# Fitting a nanobody to a BrnT family toxin

This site on a BrnT family toxin from Alphaproteobacteria mixes greasy side chains with exposed strand backbone. A binder must cover the former without leaving the latter short of hydrogen-bond partners. All structures and outcomes here are predictions from a structural model, unverified by experiment.

Target sequence: MFEWDEKKNRSCKEERGFDFSIVHDFDFATAVIFADDRKDYGEIRYKAYNMIAGVLYNVVFTLRGQNLRIISIRRVHEKEGKRYGF

Starting nanobody: QVQLQESGGGLVQAGGSLRLSCAASEHTDRILLMGWFRQAPGKEREFVAAINVLFGKTYYADSVKGRFTISRDNAKRTQYLQMSSLKPEDTAVYYCAAALRSRYPRSAEEYDYWGQGTQVTVSS

Computed backbone of the complex, before any changes:
């Protein structure tokens, strides 16, 4: 279902205090989602915003066959959250 | 650019059924919502139904819930609105719409691309 680069996963844990496995608690079906850019990196990137346990996250991902490839995950500041209705 | 083509409208008796189709162009990878809106003469355009393209979540106006079903065939890049138990108040021009975001599926302002519309007329 999910895949990711382990180096980026480790960096996320070291820098932000959580790793990409938090994505298993992220509800993509109710997320606010955008296509990230018209300029492709060989594939379309998506940004998804939603809450996990009251905390707003941004998940950047691509589609790889039947999998979601997680590119990055970060917590979202209040100002940015308000732009997307959070 | 996304081009949307509706089909399947027509005249049907109250209690009947009708299936609308909407096909989108080759650039559907960037579309995140597909929706249906309708506008009756002398009324404002109103939300009918929507589907999240990536994850399949569906949304319905209260007035059609339980009677209409939205679905999508991703291989054909086509969405369908199955309308059952039709009532005269369902008479309207039905518009297919597509959005590059999934933020507000019920809001017409969220949708970036619109079809020309197809007439549905329900006689008593």
């Amino acid at each position: 279902m999910f895949e990711w680069d382990e180096k980026k996963n480790r960096s996320c844990k070291e820098e932000r205090g959580f790793d990409f496995s938090i994505v298993h608690d992220f509800d993509f079906a109710t997320a606010v989602i955008f296509a990230d850019d018209r300029k492709d990196y060989g594939e379309i990137r998506y940004k998804a915003y939603n809450m996990i346990a009251g905390v707003l996250y941004n998940v950047v991902f691509t589609l790889r066959g039947q999998n979601l490839r997680i590119i990055s995950i970060r917590r979202v500041h209040e100002k940015e959250g308000k732009r997307y209705g959070f | 650019q996304v081009q949307l083509q509706e089909s399947g409208g027509g005249l049907v008796q109250a209690g009947g059924s009708l299936r609308l189709s909407c096909a989108a162009s080759e650039h559907t990878d960037r579309i995140l919502l597909m929706g249906w809106f309708r506008q009756a003469p002398g009324k404002e355009r109103e939300f009918v139904a929507a589907i999240n393209v990536l994850f399949g979540k569906t949304y319905y106006a209260d007035s059609v819930k339980g009677r209409f079903t939205i679905s999508r065939d991703n291989a054909k890049r086509t969405q369908y609105l199955q309308m059952s138990s039709l009532k005269p108040e369902d008479t309207a021009v039905y518009y297919c719409a597509a959005a590059l975001r999934s933020r507000y599926p019920r809001s017409a302002e969220e949708y970036d691309y619109w079809g020309q519309g197809t007439q549905v007329t329900v006689s008593s």

Residues are numbered sequentially along each chain, without an antibody numbering scheme. Initially, the binder's CDR1 lay against target I33, F34, I44 and Y46, CDR2 covered a hydrophobic patch around F61, and CDR3 hydrogen-bonded to the strand containing I33. Each mutant carried substitutions in the binder and was compared with the baseline, the best design up to that point.

## Mutant 1

D29R/R30Y/L32P/Y104S was predicted to be deleterious. No reliable binding pose emerged. The substitutions replaced three CDR1 residues that had gripped target I33, F34, I44 and Y46, plus a peripheral CDR3 tyrosine. Proline may have distorted CDR1, but its effect was not isolated.

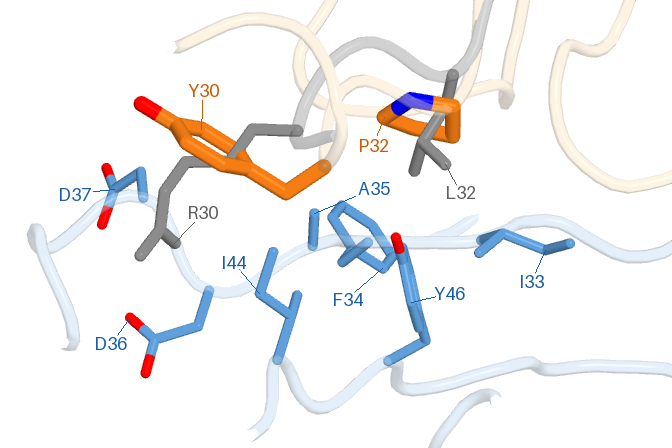
R30Y and L32P near target I33, F34, I44 and Y46, with old side chains gray, new ones orange and target residues blue. In every panel, a dashed line is a polar contact in that particular model; the description keeps to bonds found in a majority of the models.

## Mutant 2

S102T came out ahead in the prediction and became the baseline. In CDR3, threonine preserved serine's hydrogen bonds to the backbone of target A31 and I33, including the main-chain pairing with I33. Its β-branched shape favors extended backbone, which may have steadied that pairing. Elsewhere, binder R30 traded packing on target I44 for a salt bridge with D37.

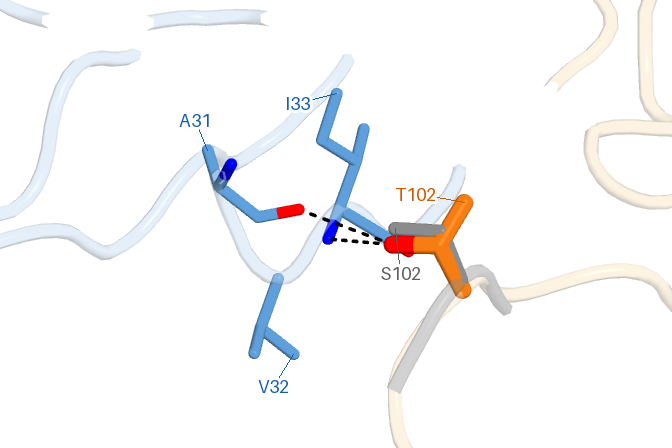
S102T beside target A31, V32 and I33.

## Mutant 3

With L32I/L54V, the modelled interface deteriorated sharply. In CDR1, I32 lost leucine's contact with target F34. In CDR2, V54 still met target Y46 and F61 and added L63, but neighboring binder residues lost contacts with A29, T30 and Y46. Branching nearer the backbone may have fitted poorly at either position.

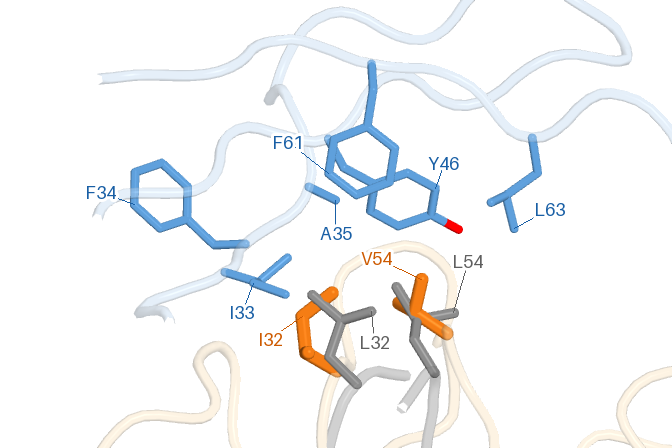
L32I and L54V among target I33, F34, Y46, F61 and L63.

## Mutant 4

The modelled interface improved with L100M/T102V, which was carried forward. In CDR3, L100 had only grazed the target, whereas M100 formed a main-chain hydrogen bond with target A35. V102 gave up the hydroxyl's bonds but kept the backbone pairing with target I33 and packed against it. Together they seemed to extend the pairing along the strand.

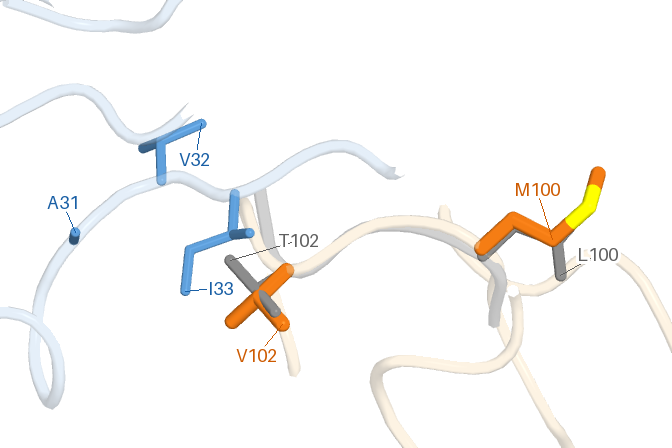
T102V and L100M, shown with target A31, V32 and I33.

## Mutant 5

G56S/R101I was predicted to be neutral, so the baseline stayed. CDR2 position 56 made no lasting contact either way. In CDR3, I101 added target V32 to arginine's contact with F34, but binder M100 lost its bond to A35 and V102 its packing on I33. Gains and losses may have cancelled.

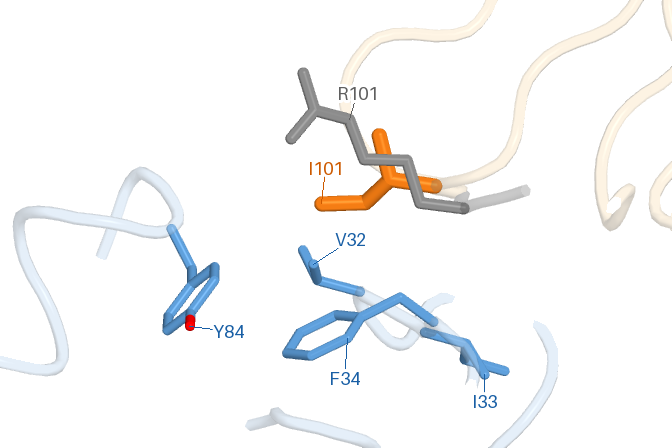
R101I near target V32, I33, F34 and Y84.

## Mutant 6

L54W/Y104K came out far behind in the prediction. Leucine had rested on target Y46 and F61, while tryptophan reached only L63, suggesting that it was too bulky for leucine's place. K104 lost tyrosine's marginal contact with target Y84 and G85.

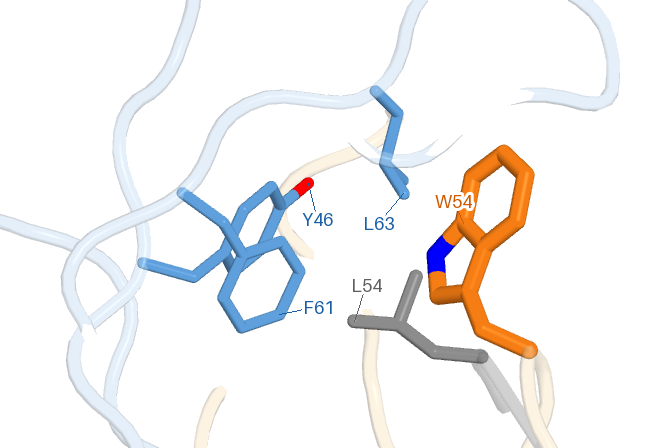
L54W with target Y46, F61 and L63.

## Mutant 7

D29W/L32F/R101F/Y104G was predicted to be strongly deleterious. The model could not place this nanobody with confidence. Aromatic rings replaced residues that had contacted target Y46, F34 and their neighbors, so crowding was plausible, though no single substitution could be blamed.

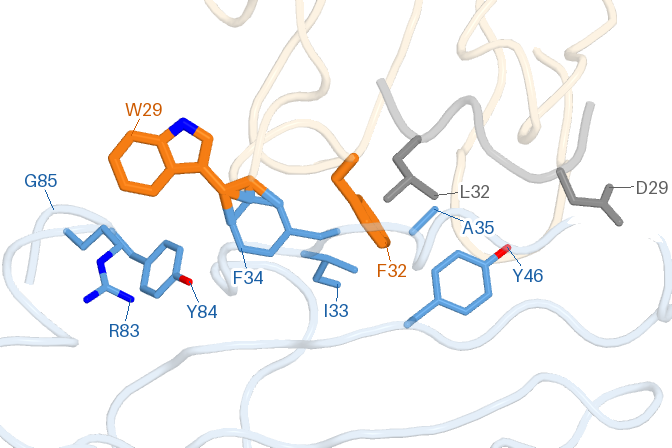
L32F and D29W, shown with target residues including I33, F34, A35 and Y46.

## Mutant 8

The modelled interface deteriorated greatly with K57P/V102A. In CDR2, proline kept lysine's contact with target A29 but lost T30. A102 still paired with the backbone of target I33 but no longer packed against it. Proline's rigidity and alanine's lack of branching could both have mattered.

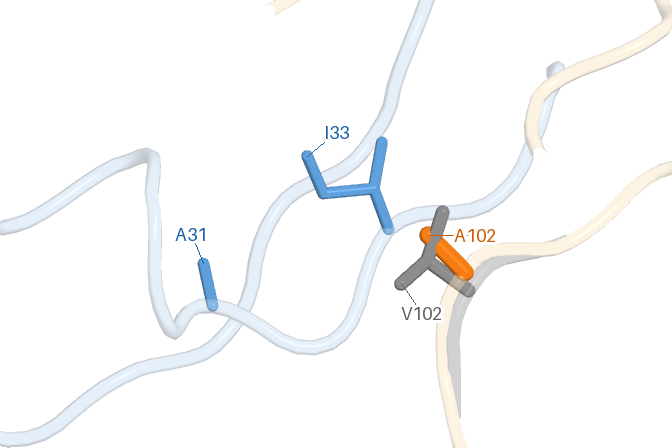
V102A beside target A31 and I33.

## Mutant 9

N52D/K57F/M100I/V102A fell far behind in the prediction. It yielded no dependable pose. Besides again trimming binder position 102, it changed M100, which had bonded to target A35, and put a charge and a ring into CDR2 near target A29. Their effects could not be separated.

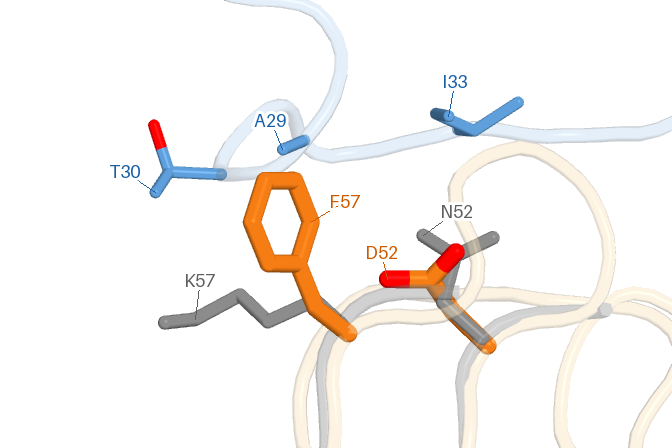
K57F and N52D laid onto the baseline pose, near target A29, T30 and I33.

## Mutant 10

On its own, N52V was predicted to be deleterious. This CDR2 asparagine had only brushed target A29 and I33, and valine brushed A29 alone. Binder L32 and M100 both lost contact with target A35, suggesting an indirect effect that the local contacts did not explain.

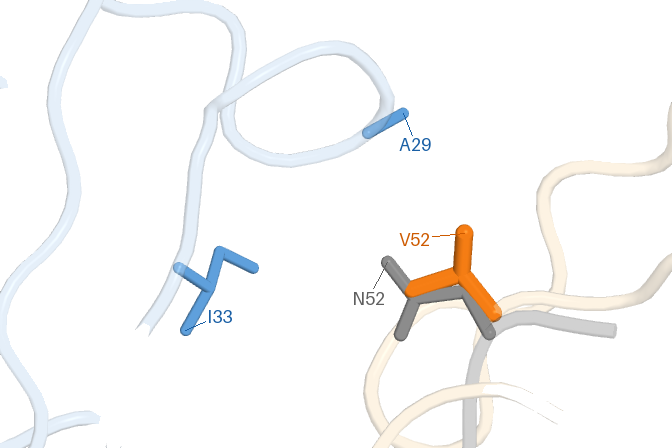
N52V near target A29 and I33.

## Mutant 11

F55I/Y104I was strongly deleterious in the prediction. No convincing pose remained. The CDR2 phenylalanine had nestled among target F28, A29, I33, F61 and L68, whereas Y104 was peripheral. Losing the ring that filled this hydrophobic hollow was therefore the likelier cause.

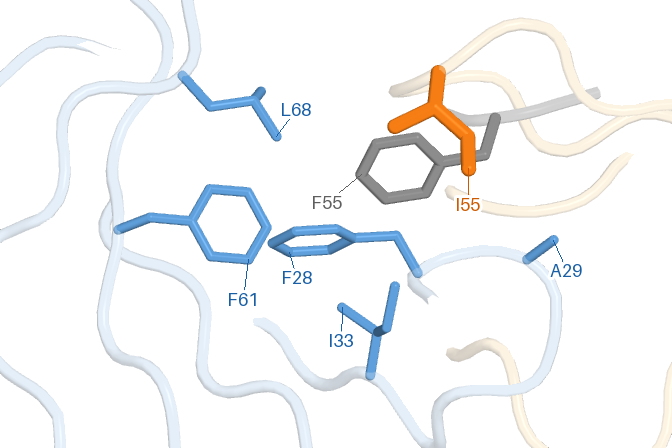
F55I among target F28, A29, I33, F61 and L68.

## Mutant 12

L32E/Y59R/R101P/R103Y came out far behind in the prediction. Its placement on the target was uncertain. Glutamate put a charge where leucine had covered target I33, F34, A35 and Y46, and proline constrained CDR3 beside its strand pairing. Either could have been costly, as could replacing R103, which had lain against target V32.

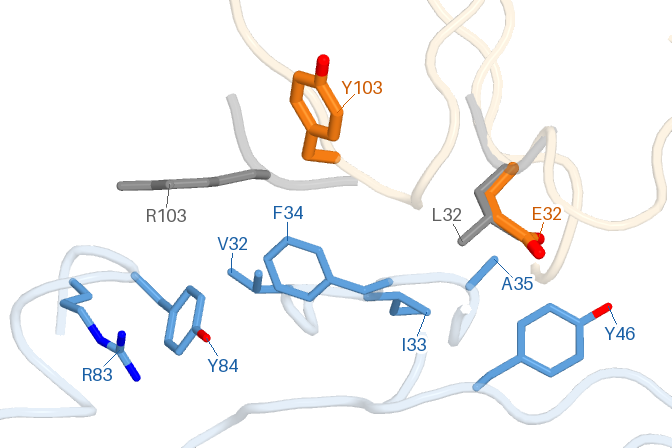
L32E and R103Y laid onto the baseline pose, with target V32, I33, F34, Y46 and Y84.

## Mutant 13

N52T/R101I/V102T/R106Y was predicted to be beneficial and became the baseline. I101 covered target V32, F34 and Y84, where arginine had met only F34. T102 restored the hydroxyl's bonds to the backbone of target A31 and I33, and binder R103 and Y104 settled against Y84 and G85, although M100's bond to A35 disappeared. Neither T52 nor Y106 held a steady contact. Since R101I had been in a neutral mutant earlier, the gain may have depended on the combination.

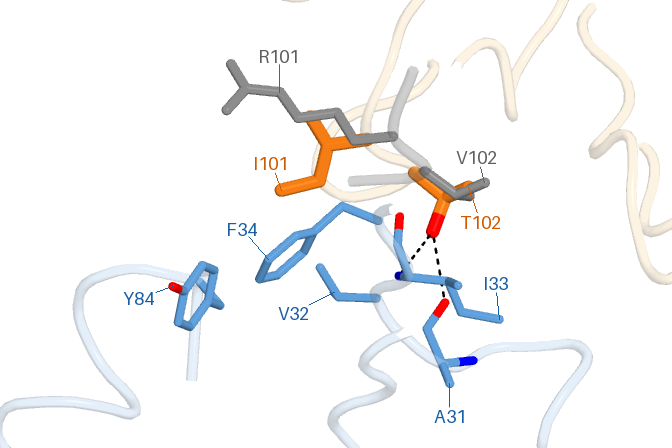
V102T and R101I beside target A31, V32, I33, F34 and Y84.

## Mutant 14

With D29L/T102S, the modelled interface deteriorated. L29 kept aspartate's packing on target I44 and added a backbone hydrogen bond to Y46, while S102 retained threonine's bonds. Binder Y104 lost target G85. These small shifts explained little, but the result agreed with threonine's advantage over serine in mutant 2.

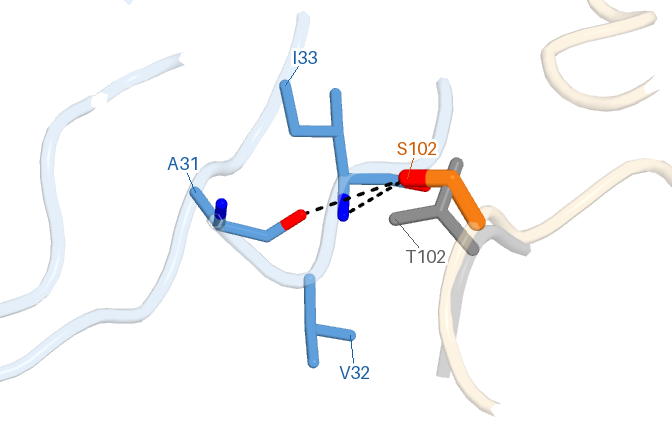
T102S with target A31, V32 and I33.

## Mutant 15

L54F/T102S was predicted to be severely deleterious. S102 again kept its hydrogen bonds, while F54 held target Y46 but exchanged F61 for L63. The larger decline than in mutant 14 suggested that the ring, like tryptophan's, fitted poorly.

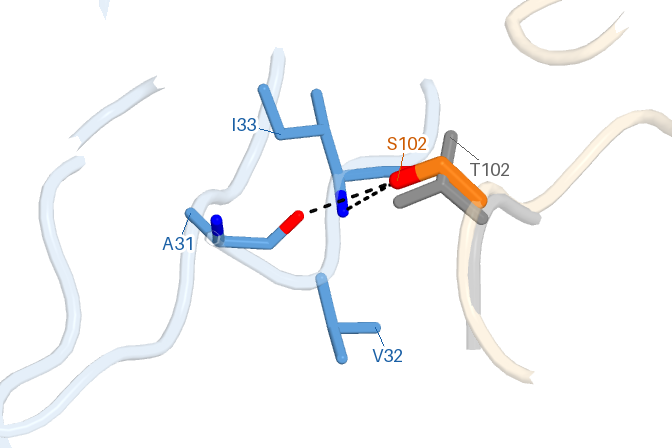
T102S next to target A31, V32 and I33.

## Mutant 16

R30Y/F55S/Y59I/R103L left the design far behind in the prediction. The pose shifted, and of phenylalanine's hydrophobic partners, S55 kept only target A29. Y30 lost the salt bridge to target D37, L103 lost the hydrogen bond to the backbone of R83, and I59 lost a faint contact with A29. Emptying the hollow probably contributed substantially.

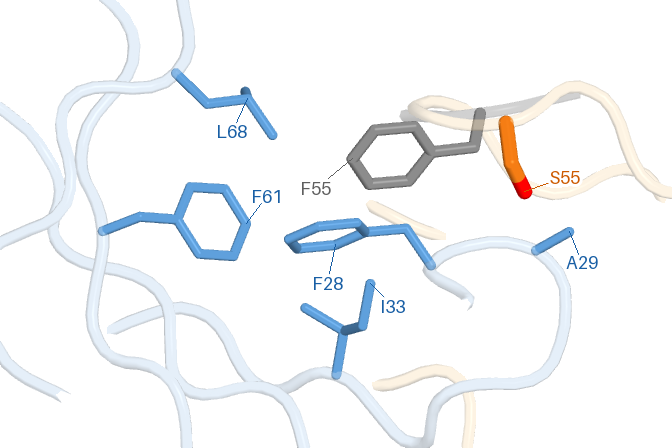
F55S among target F28, A29, I33, F61 and L68.

## The resulting design

Mutant 13 was the best overall, with a confidently modelled interface, and came out far ahead of the start in the prediction. It carried N52T/L100M/R101I/S102T/R106Y.

Final nanobody: QVQLQESGGGLVQAGGSLRLSCAASEHTDRILLMGWFRQAPGKEREFVAAITVLFGKTYYADSVKGRFTISRDNAKRTQYLQMSSLKPEDTAVYYCAAAMITRYPYSAEEYDYWGQGTQVTVSS

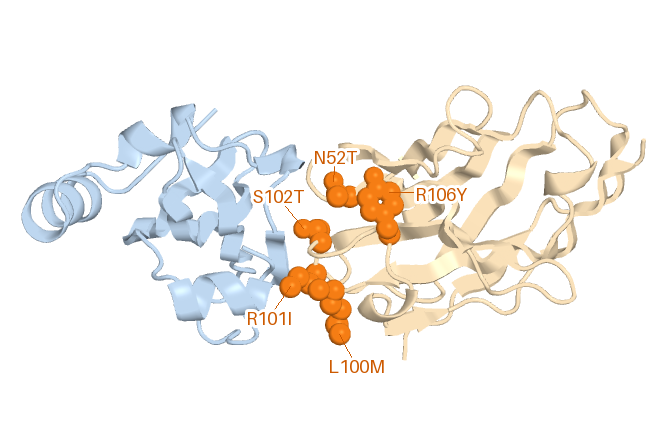
The final complex, with the target pale blue, the binder pale orange and side chains that differ from the start as orange spheres.

## What this target wants

The predictions favor a hydrophobic grip beside a paired strand. In the binder, they favor phenylalanine at 55 for the hollow around target F28, I33 and F61, leucine at 54 against Y46 and F61, and leucine at 32 over I33, F34 and Y46.

In CDR3, they favor a β-branched residue at 102 pairing with target I33. Threonine, which also bonded to the backbone of A31, worked alongside isoleucine at 101 covering V32, F34 and Y84. At the edges, the best design kept arginines at binder positions 30 and 103, reaching target D37 and the backbone of R83.

The predictions disfavor shrinking F55, replacing either leucine with a ring or a β-branched residue, trimming position 102 to serine or alanine, and putting proline at contact positions. Most of these warnings came from combined substitutions, so they are inferences about each position.